Target, the RNA-binding protein KhpA from Acidobacteriaceae: MSDERSIPAVGADDTHTLVTQIARALVDHPEAVLVQAVEREECTILRLHVSESDIGKVIGKQGRTAHSLRTILSAVSMKYHHRYTLDIVENNPAPHAVPAPMMSPEPPA

Starting binder, a nanobody numbered sequentially along its chain: QVQLQESGGGLVQAGGSLRLSCAASGRTSSIKFMGWFRQAPGKEREFVAAVLWSDGSTYNADSVKGRFTISRDNAKNTVSLQMNSLKPEDTAVYYCAATRQYDLNEEDYDYWGQGTQVTVSS

Predicted structure:
């Protein structure tokens, strides 16, 4: 069992909270908001899950709301010297709500 | 390090209820999610429910929605799982688990309890 991903990057708590609270403020179903932080060596990808009916509210007209969120994260990335990016998940259920065959069925050989 | 201690398992008839508890001790300030997994004989371990420690938001697997309720006690670093309307297919070893990552996938959980048996007879 590997422990290399057991400690979130610097700023992960702040960015997770920030994205979660902004998303809850924008949507009709705040109880369905889930932010997953996927750690990479050079960045952290924040995957935002919302109710299907709320996807448009976090993207916004012509993508303006999503663009603003990414701009804020870019500024936060400068503060922490670590890249935080936003992925608004569409047409995919949250990991715990999907009987996905296996999220990582193939360990690195 | 974090230590997790489960309690509350046992034998119950179908349609009955049980309440599991899990107490966390040690360096608990780093926990992001705390919750429950279960493993039935011959099956892979599966997610049941978790609470986001920072704000108390709860997440449940579809198979237990409406029947199981996870809750936390902020003052005691504990979570509880109220299991109602139990079915024989809920028979499993239930594991308390905690993660330092913002993810609910089993592979991201760093700390595990020893497990407690829940048996639902028909």
């Amino acid at each position: 069992m590997s422990d290399e991903r057991s400690i979130p990057a610097v700023g992960a708590d702040d960015t997770h909270t920030l994205v979660t609270q902004i998303a809850r403020a924008l949507v009709d179903h705040p109880e369905a908001v889930l932010v997953q932080a996927v750690e990479r060596e050079e960045c952290t990808i924040l995957r935002l899950h919302v109710s299907e009916s709320d996807i448009g509210k976090v993207i916004g007209k012509q993508g303006r709301t999503a663009h603003s969120l990414r701009t804020i994260l870019s500024a936060v990335s400068m503060k922490y010297h670590h890249r935080y990016t936003l992925d608004i998940v569409e047409n995919n259920p949250a990991p715990h709500a999907v009987p996905a065959p296996m999220m990582s069925p193939e360990p690195p050989a | 390090q974090v230590q997790l201690q489960e309690s509350g398992g046992g034998l119950v008839q179908a349609g009955g209820s049980l309440r599991l508890s899990c107490a966390a001790s040690g360096r608990t300030s780093s926990i992001k999610f705390m919750g429950w997994f279960r493993q039935a004989p011959g099956k892979e371990r599966e997610f049941v429910a978790a609470v986001l420690w920072s704000d108390g938001s709860t997440y449940n697997a579809d198979s237990v929605k409406g029947r199981f309720t996870i809750s936390r006690d902020n003052a005691k670093n504990t979570v509880s799982l109220q299991m109602n309307s139990l079915k024989p297919e809920d028979t499993a070893v239930y594991y308390c688990a905690a993660t330092r990552q913002y993810d609910l996938n089993e592979e991201d959980y760093d700390y595990w309890g020893q497990g407690t048996q829940v048996t639902v007879s028909s």

The target's site includes a helical face bearing D13, H16 and R24, a strand running from L34 to E39, and stretches near both chain ends. All structures and effects on binding here are computed and have not been tested experimentally. Every edit is in the binder, and each variant is compared with the parent sequence, the best design so far.

Q101 in CDR3 lies against target R5 and hydrogen-bonds to its backbone. Does Q101→R reduce binding?

Prediction: Yes, it reduces it. No reliable pose emerges, perhaps because a long cation fits poorly beside another arginine.

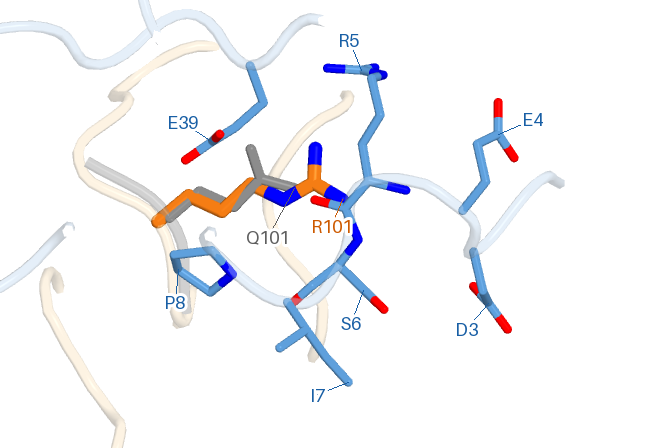
Q101→R near target R5, S6 and E39, with the old side chain gray, the new one orange and target residues blue. These views use one predicted model apiece and draw its polar contacts as dashes; a bond that most other predictions lack is treated as absent in the text.

In CDR3, D108 forms a salt bridge with target R5, while D110 has no steady contact. Do D108→W and D110→L impair binding?

Prediction: Yes, binding is impaired, and the placement is uncertain. Two hydrophobic groups may suit these polar surroundings poorly, but their effects cannot be separated.

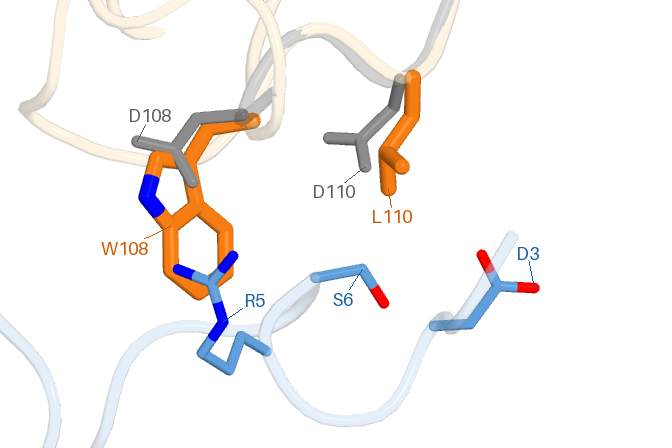
D108→W and D110→L near target D3, R5 and S6.

What effect does D108→E alone, lengthening the acid paired with target R5, have on affinity?

Prediction: Affinity increases greatly. The binder shifts and E108 has no lasting target contact, so the salt bridge appears dispensable, although the contacts do not explain the gain. This variant becomes the parent sequence.

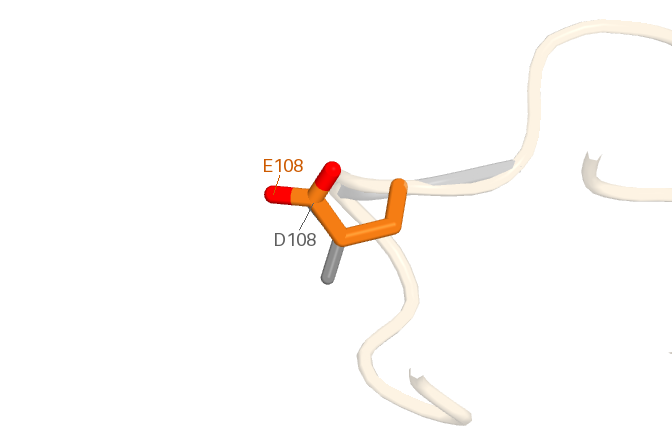
D108→E, with no target residue close enough to be drawn.

Y102 in CDR3 packs against target D13 and H16, hydrogen-bonds to D13, and pairs backbone to backbone with A37. Does Y102→L reduce binding?

Prediction: Yes, sharply, and no dependable pose remains. Leucine lacks both the ring and the hydroxyl that probably hold this loop against the helix.

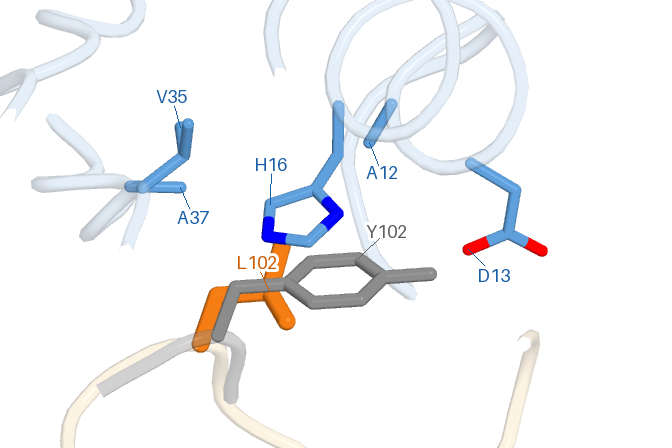
Y102→L near target D13, H16 and A37.

In the current parent sequence, Q101 only grazes target E39. Does Q101→R impair binding here?

Prediction: Yes, binding is severely impaired. The model cannot place the binder with confidence, so a nearby acid seems insufficient to make arginine fit.

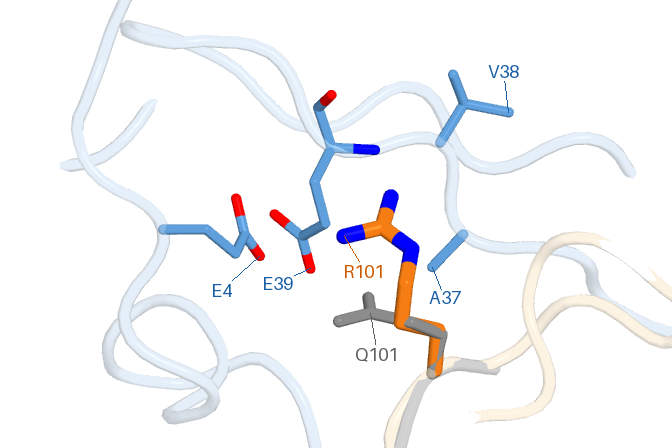
Q101→R near target E4, V38 and E39.

G56 in CDR2 has no steady contact, Y102 spans the target's helix and strand, and D103 in CDR3 packs on and hydrogen-bonds to target Q36. How do G56→D, Y102→N and D103→A affect affinity?

Prediction: Affinity decreases greatly, with no settled pose. Losing the tyrosine could be enough, though the other edits may contribute.

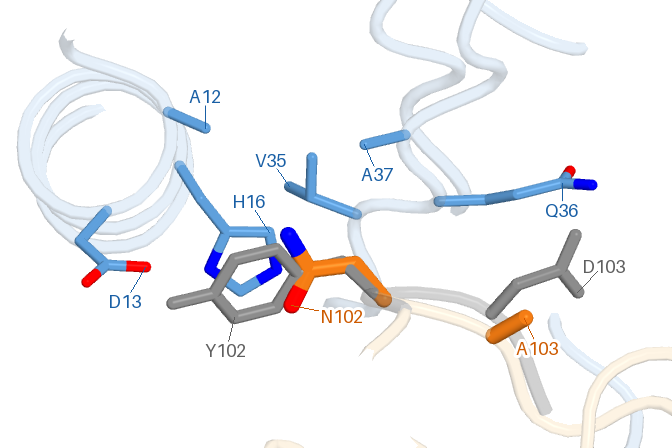
Y102→N and D103→A near target D13, H16 and Q36.

With Q101 brushing target E39 and D103 bonded to target Q36, do Q101→R and D103→N reduce binding?

Prediction: Yes, substantially, and the pose is unresolved. Q101→R does this alone, so the variant says little about N103.

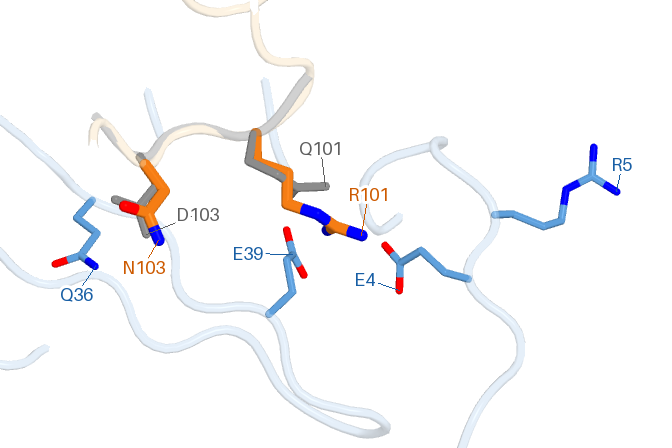
Q101→R and D103→N near target Q36 and E39.

L104 in CDR3 rests on target L34 and H96. Does L104→Q impair binding?

Prediction: Yes, binding is impaired. The binder moves, and Q104 keeps the L34 contact but loses H96. A polar amide is probably a poorer neighbor for the target's leucine.

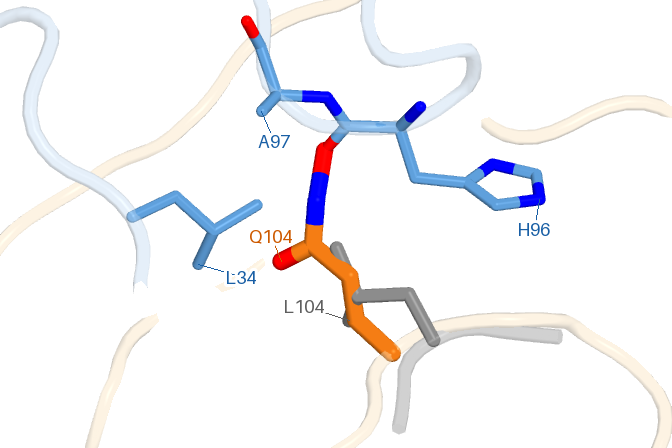
L104→Q near target L34, H96 and A97.

S30 in CDR1 has no steady contact, and D103 hydrogen-bonds to target Q36. What do S30→R and D103→N do to affinity?

Prediction: Affinity increases. In a shifted pose, R30 just reaches target I7, N103 hydrogen-bonds to the backbone of target A37, and the L104 backbone bonds to target Q36. Asparagine can donate a hydrogen bond, which may suit the strand edge, but neither edit is tested alone. Both enter the parent sequence.

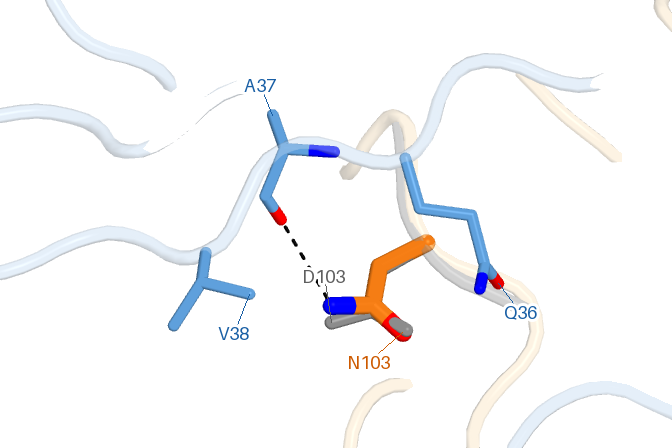
D103→N near target Q36, A37 and V38.

Q101 now hydrogen-bonds to the backbone of target R5 and S6 and packs on S6 and P8, while E107 in CDR3 has no steady contact. Do Q101→I and E107→D reduce binding?

Prediction: Yes, by a wide margin. The pose changes, with I101 against target P8 and E39, N103 against target Q36, and D107 still unengaged. Isoleucine's side chain cannot hydrogen-bond, a plausible cause, though E107→D may share responsibility.

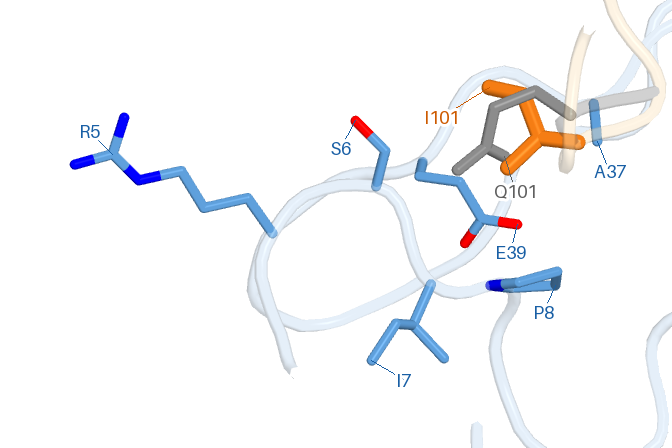
Q101→I near target S6, P8 and E39.

Y102 retains its hydrogen bonds and packs on target A12, D13 and H16, while D110 now hydrogen-bonds to target S6. Do Y102→E and D110→Q impair binding?

Prediction: Yes, heavily, leaving no trustworthy pose. Glutamate would replace the ring with a negative charge beside target D13, which is likely unfavorable whatever D110→Q contributes.

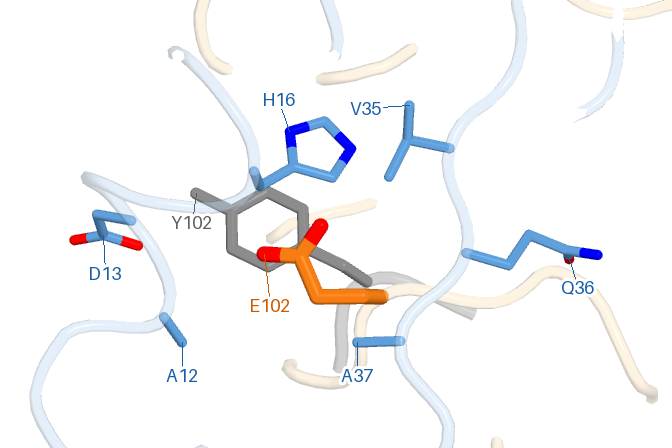
Y102→E near target A12, D13 and H16.

F33 in CDR1 lightly touches target L34, L52 in CDR2 packs on target H16, and E108 has no steady contact. How do F33→L, L52→T and E108→D affect affinity?

Prediction: Affinity decreases steeply, and the binder's position is uncertain. Smaller side chains may loosen the packing, but the variant also reverses the earlier favorable edit at 108.

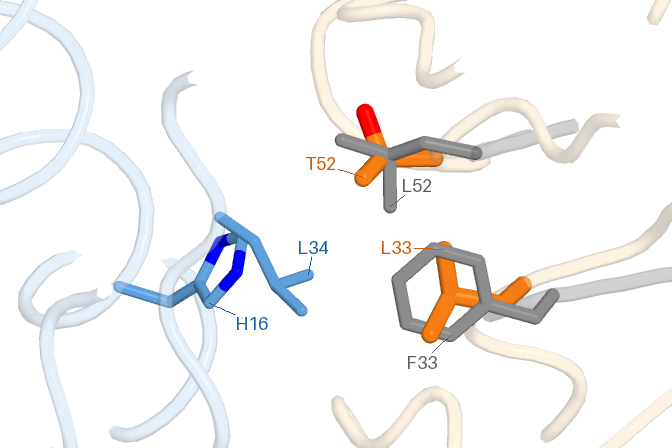
F33→L and L52→T near target H16 and L34.

Now that Q101 lies along target R5, S6 and P8, does Q101→R reduce binding?

Prediction: Yes, drastically, again without a reliable pose. Arginine fares poorly whether the glutamine it replaces makes close contacts or hardly any, suggesting that its own size or charge is the problem.

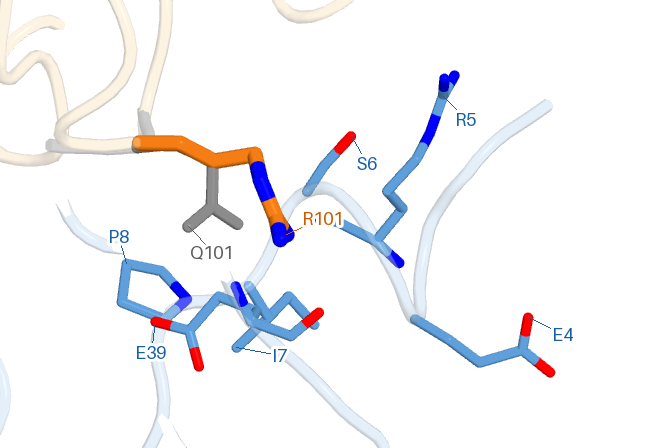
Q101→R near target R5, S6 and P8.

S57 in CDR2 hydrogen-bonds to target R24. Does S57→E impair binding?

Prediction: Yes, binding is greatly impaired, and no clear pose forms. Glutamate might seem a natural partner for arginine, but the binder's D55 already pairs with R24. A second, longer acid may crowd that pair or be repelled by target E31.

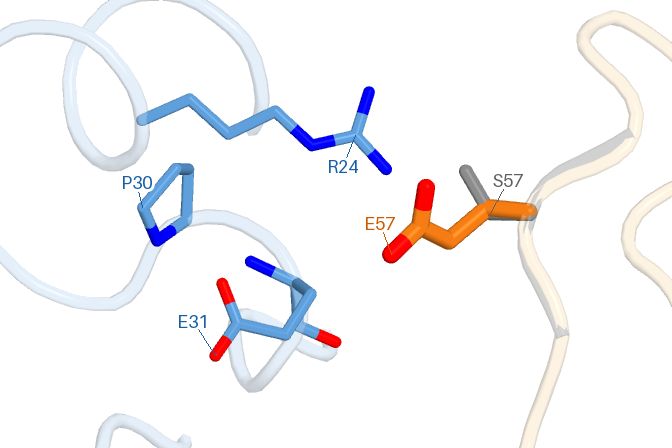
S57→E near target R24, P30 and E31.

R30 grazes target I7. In CDR2, D55 forms a salt bridge with target R24, and Y59 packs on target L34 and hydrogen-bonds to the target's backbone at V33. What is the effect of R30→K, D55→N and Y59→P on affinity?

Prediction: Affinity decreases greatly. The binder shifts, K30 has no steady contact, N55 only skims target T20 and R24, and P59 keeps just the L34 packing. S57 also loses its bond to target R24, although L104 gains packing on target Q36. The loss of CDR2's polar contacts is a likely cause, with no single edit isolated.

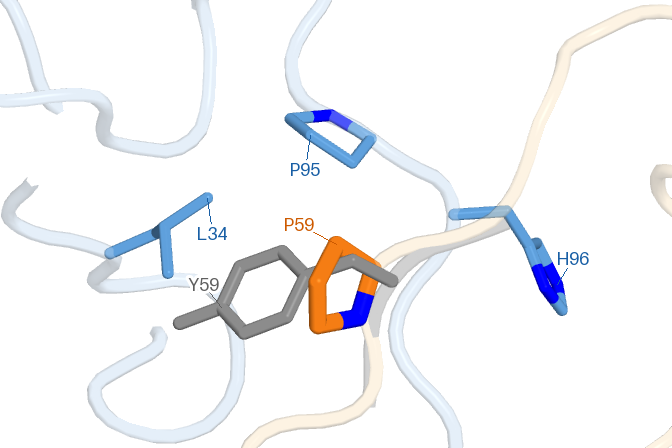
Y59→P near target L34, P95 and H96.

Y59 and Y102 both pack on the target and hydrogen-bond to it, at V33 and at D13 and A37 respectively. Do Y59→F and Y102→I reduce binding?

Prediction: Yes, strongly, and the complex is poorly defined. Both hydroxyls disappear, but the earlier Y102→L result suggests that position 102 could account for the drop.

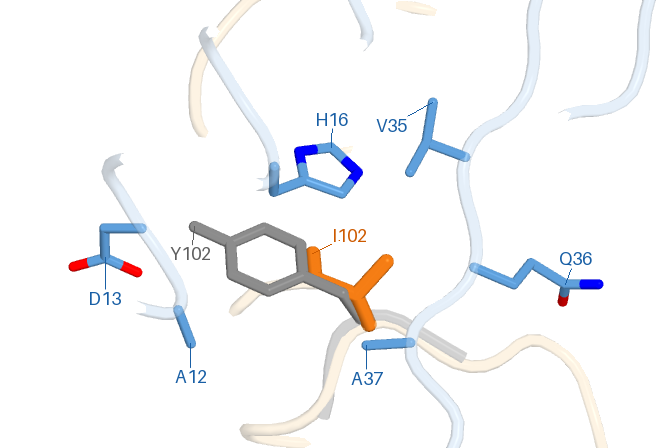
Y102→I near target D13, H16 and A37.

N103 bonds to the target's backbone at A37, L104 packs on target L34 and bonds through its backbone to Q36, and E108 has no steady contact. Do N103→G, L104→P and E108→D impair binding?

Prediction: Yes, severely, with no convincing pose. Glycine removes the side-chain amide and proline the backbone NH, so the loop may lose its hold on the strand. The reversal at 108 could also matter.

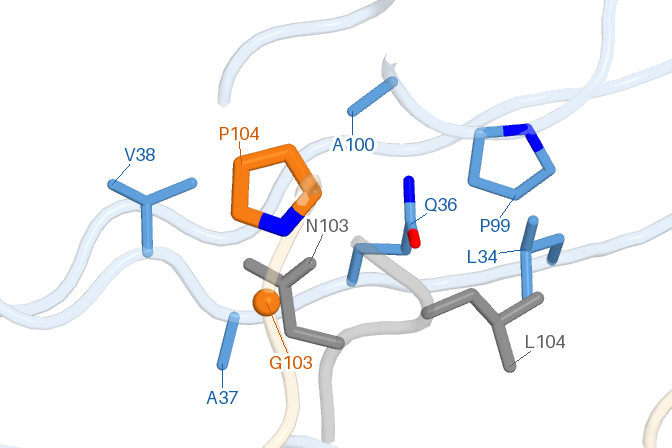
N103→G and L104→P near target L34, Q36 and A37.

T58 in CDR2 has no steady contact, L104 touches target L34 and Q36, and D110 hydrogen-bonds to target S6. How do T58→G, L104→I and D110→G affect affinity?

Prediction: Affinity increases. The pose shifts, G58 pairs backbone to backbone with target V98, and N103 gains packing on target Q36. I104 keeps the backbone bond to Q36 without packing on L34, and G110 has no steady contact. Glycine at 58 may let the two backbones approach, though the credit belongs to the three edits together. All are kept.

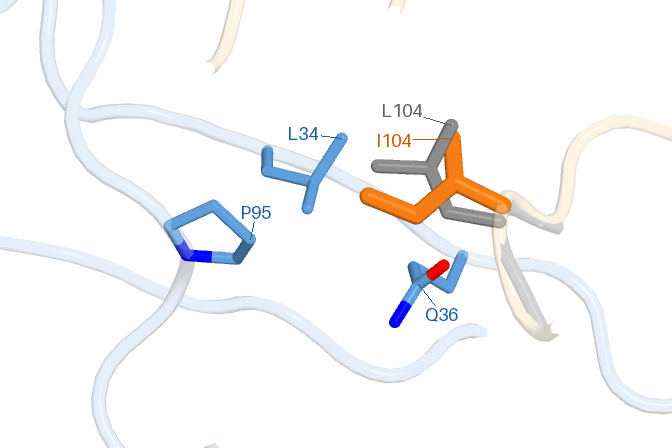
L104→I near target L34, Q36 and P95.

This last variant is the best overall, carrying S30→R, T58→G, D103→N, L104→I, D108→E and D110→G. It has a confidently modeled interface and is predicted to bind far better than the starting nanobody.

Final sequence: QVQLQESGGGLVQAGGSLRLSCAASGRTSRIKFMGWFRQAPGKEREFVAAVLWSDGSGYNADSVKGRFTISRDNAKNTVSLQMNSLKPEDTAVYYCAATRQYNINEEEYGYWGQGTQVTVSS

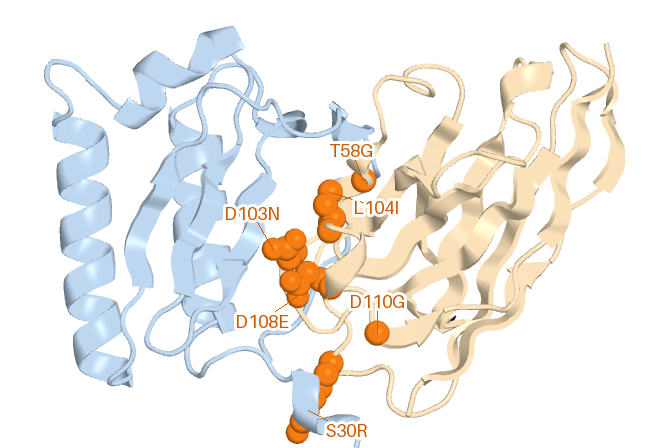
The final complex, with the target pale blue, the binder pale orange and side chains that differ from the start shown as orange spheres.

For this target, the predictions favor a CDR3 that joins the helix to the strand edge. Y102 offers a ring to target A12, D13 and H16, a hydrogen bond to D13 and backbone pairing with A37. Beside it, they favor the neutral amides Q101 and N103, which bond to the target's backbone at S6 and A37, and an aliphatic residue at 104 whose backbone can bond to target Q36. Glutamate is preferred to aspartate at 108, for reasons the contacts leave unexplained.

Elsewhere, the favored design meets target R24 with an acid at 55 and a small hydroxyl at 57. Binder K32 and R100 pair with target D13 and D3, L52 packs on target H16, and F33 and Y59 cover target L34, with Y59 also bonding to the V33 backbone. G58 and framework N60 pair with the target's backbone at V98 and H96, while framework K65 and T69 pack against that stretch. Most of these positions are never varied alone, so their individual importance is less certain.

The predictions argue most directly against arginine at 101, leucine at 102, glutamate at 57 and glutamine at 104. Every variant that replaces Y102 fares much worse, and proline at 59 or 104 is suspect, though seen only alongside other edits.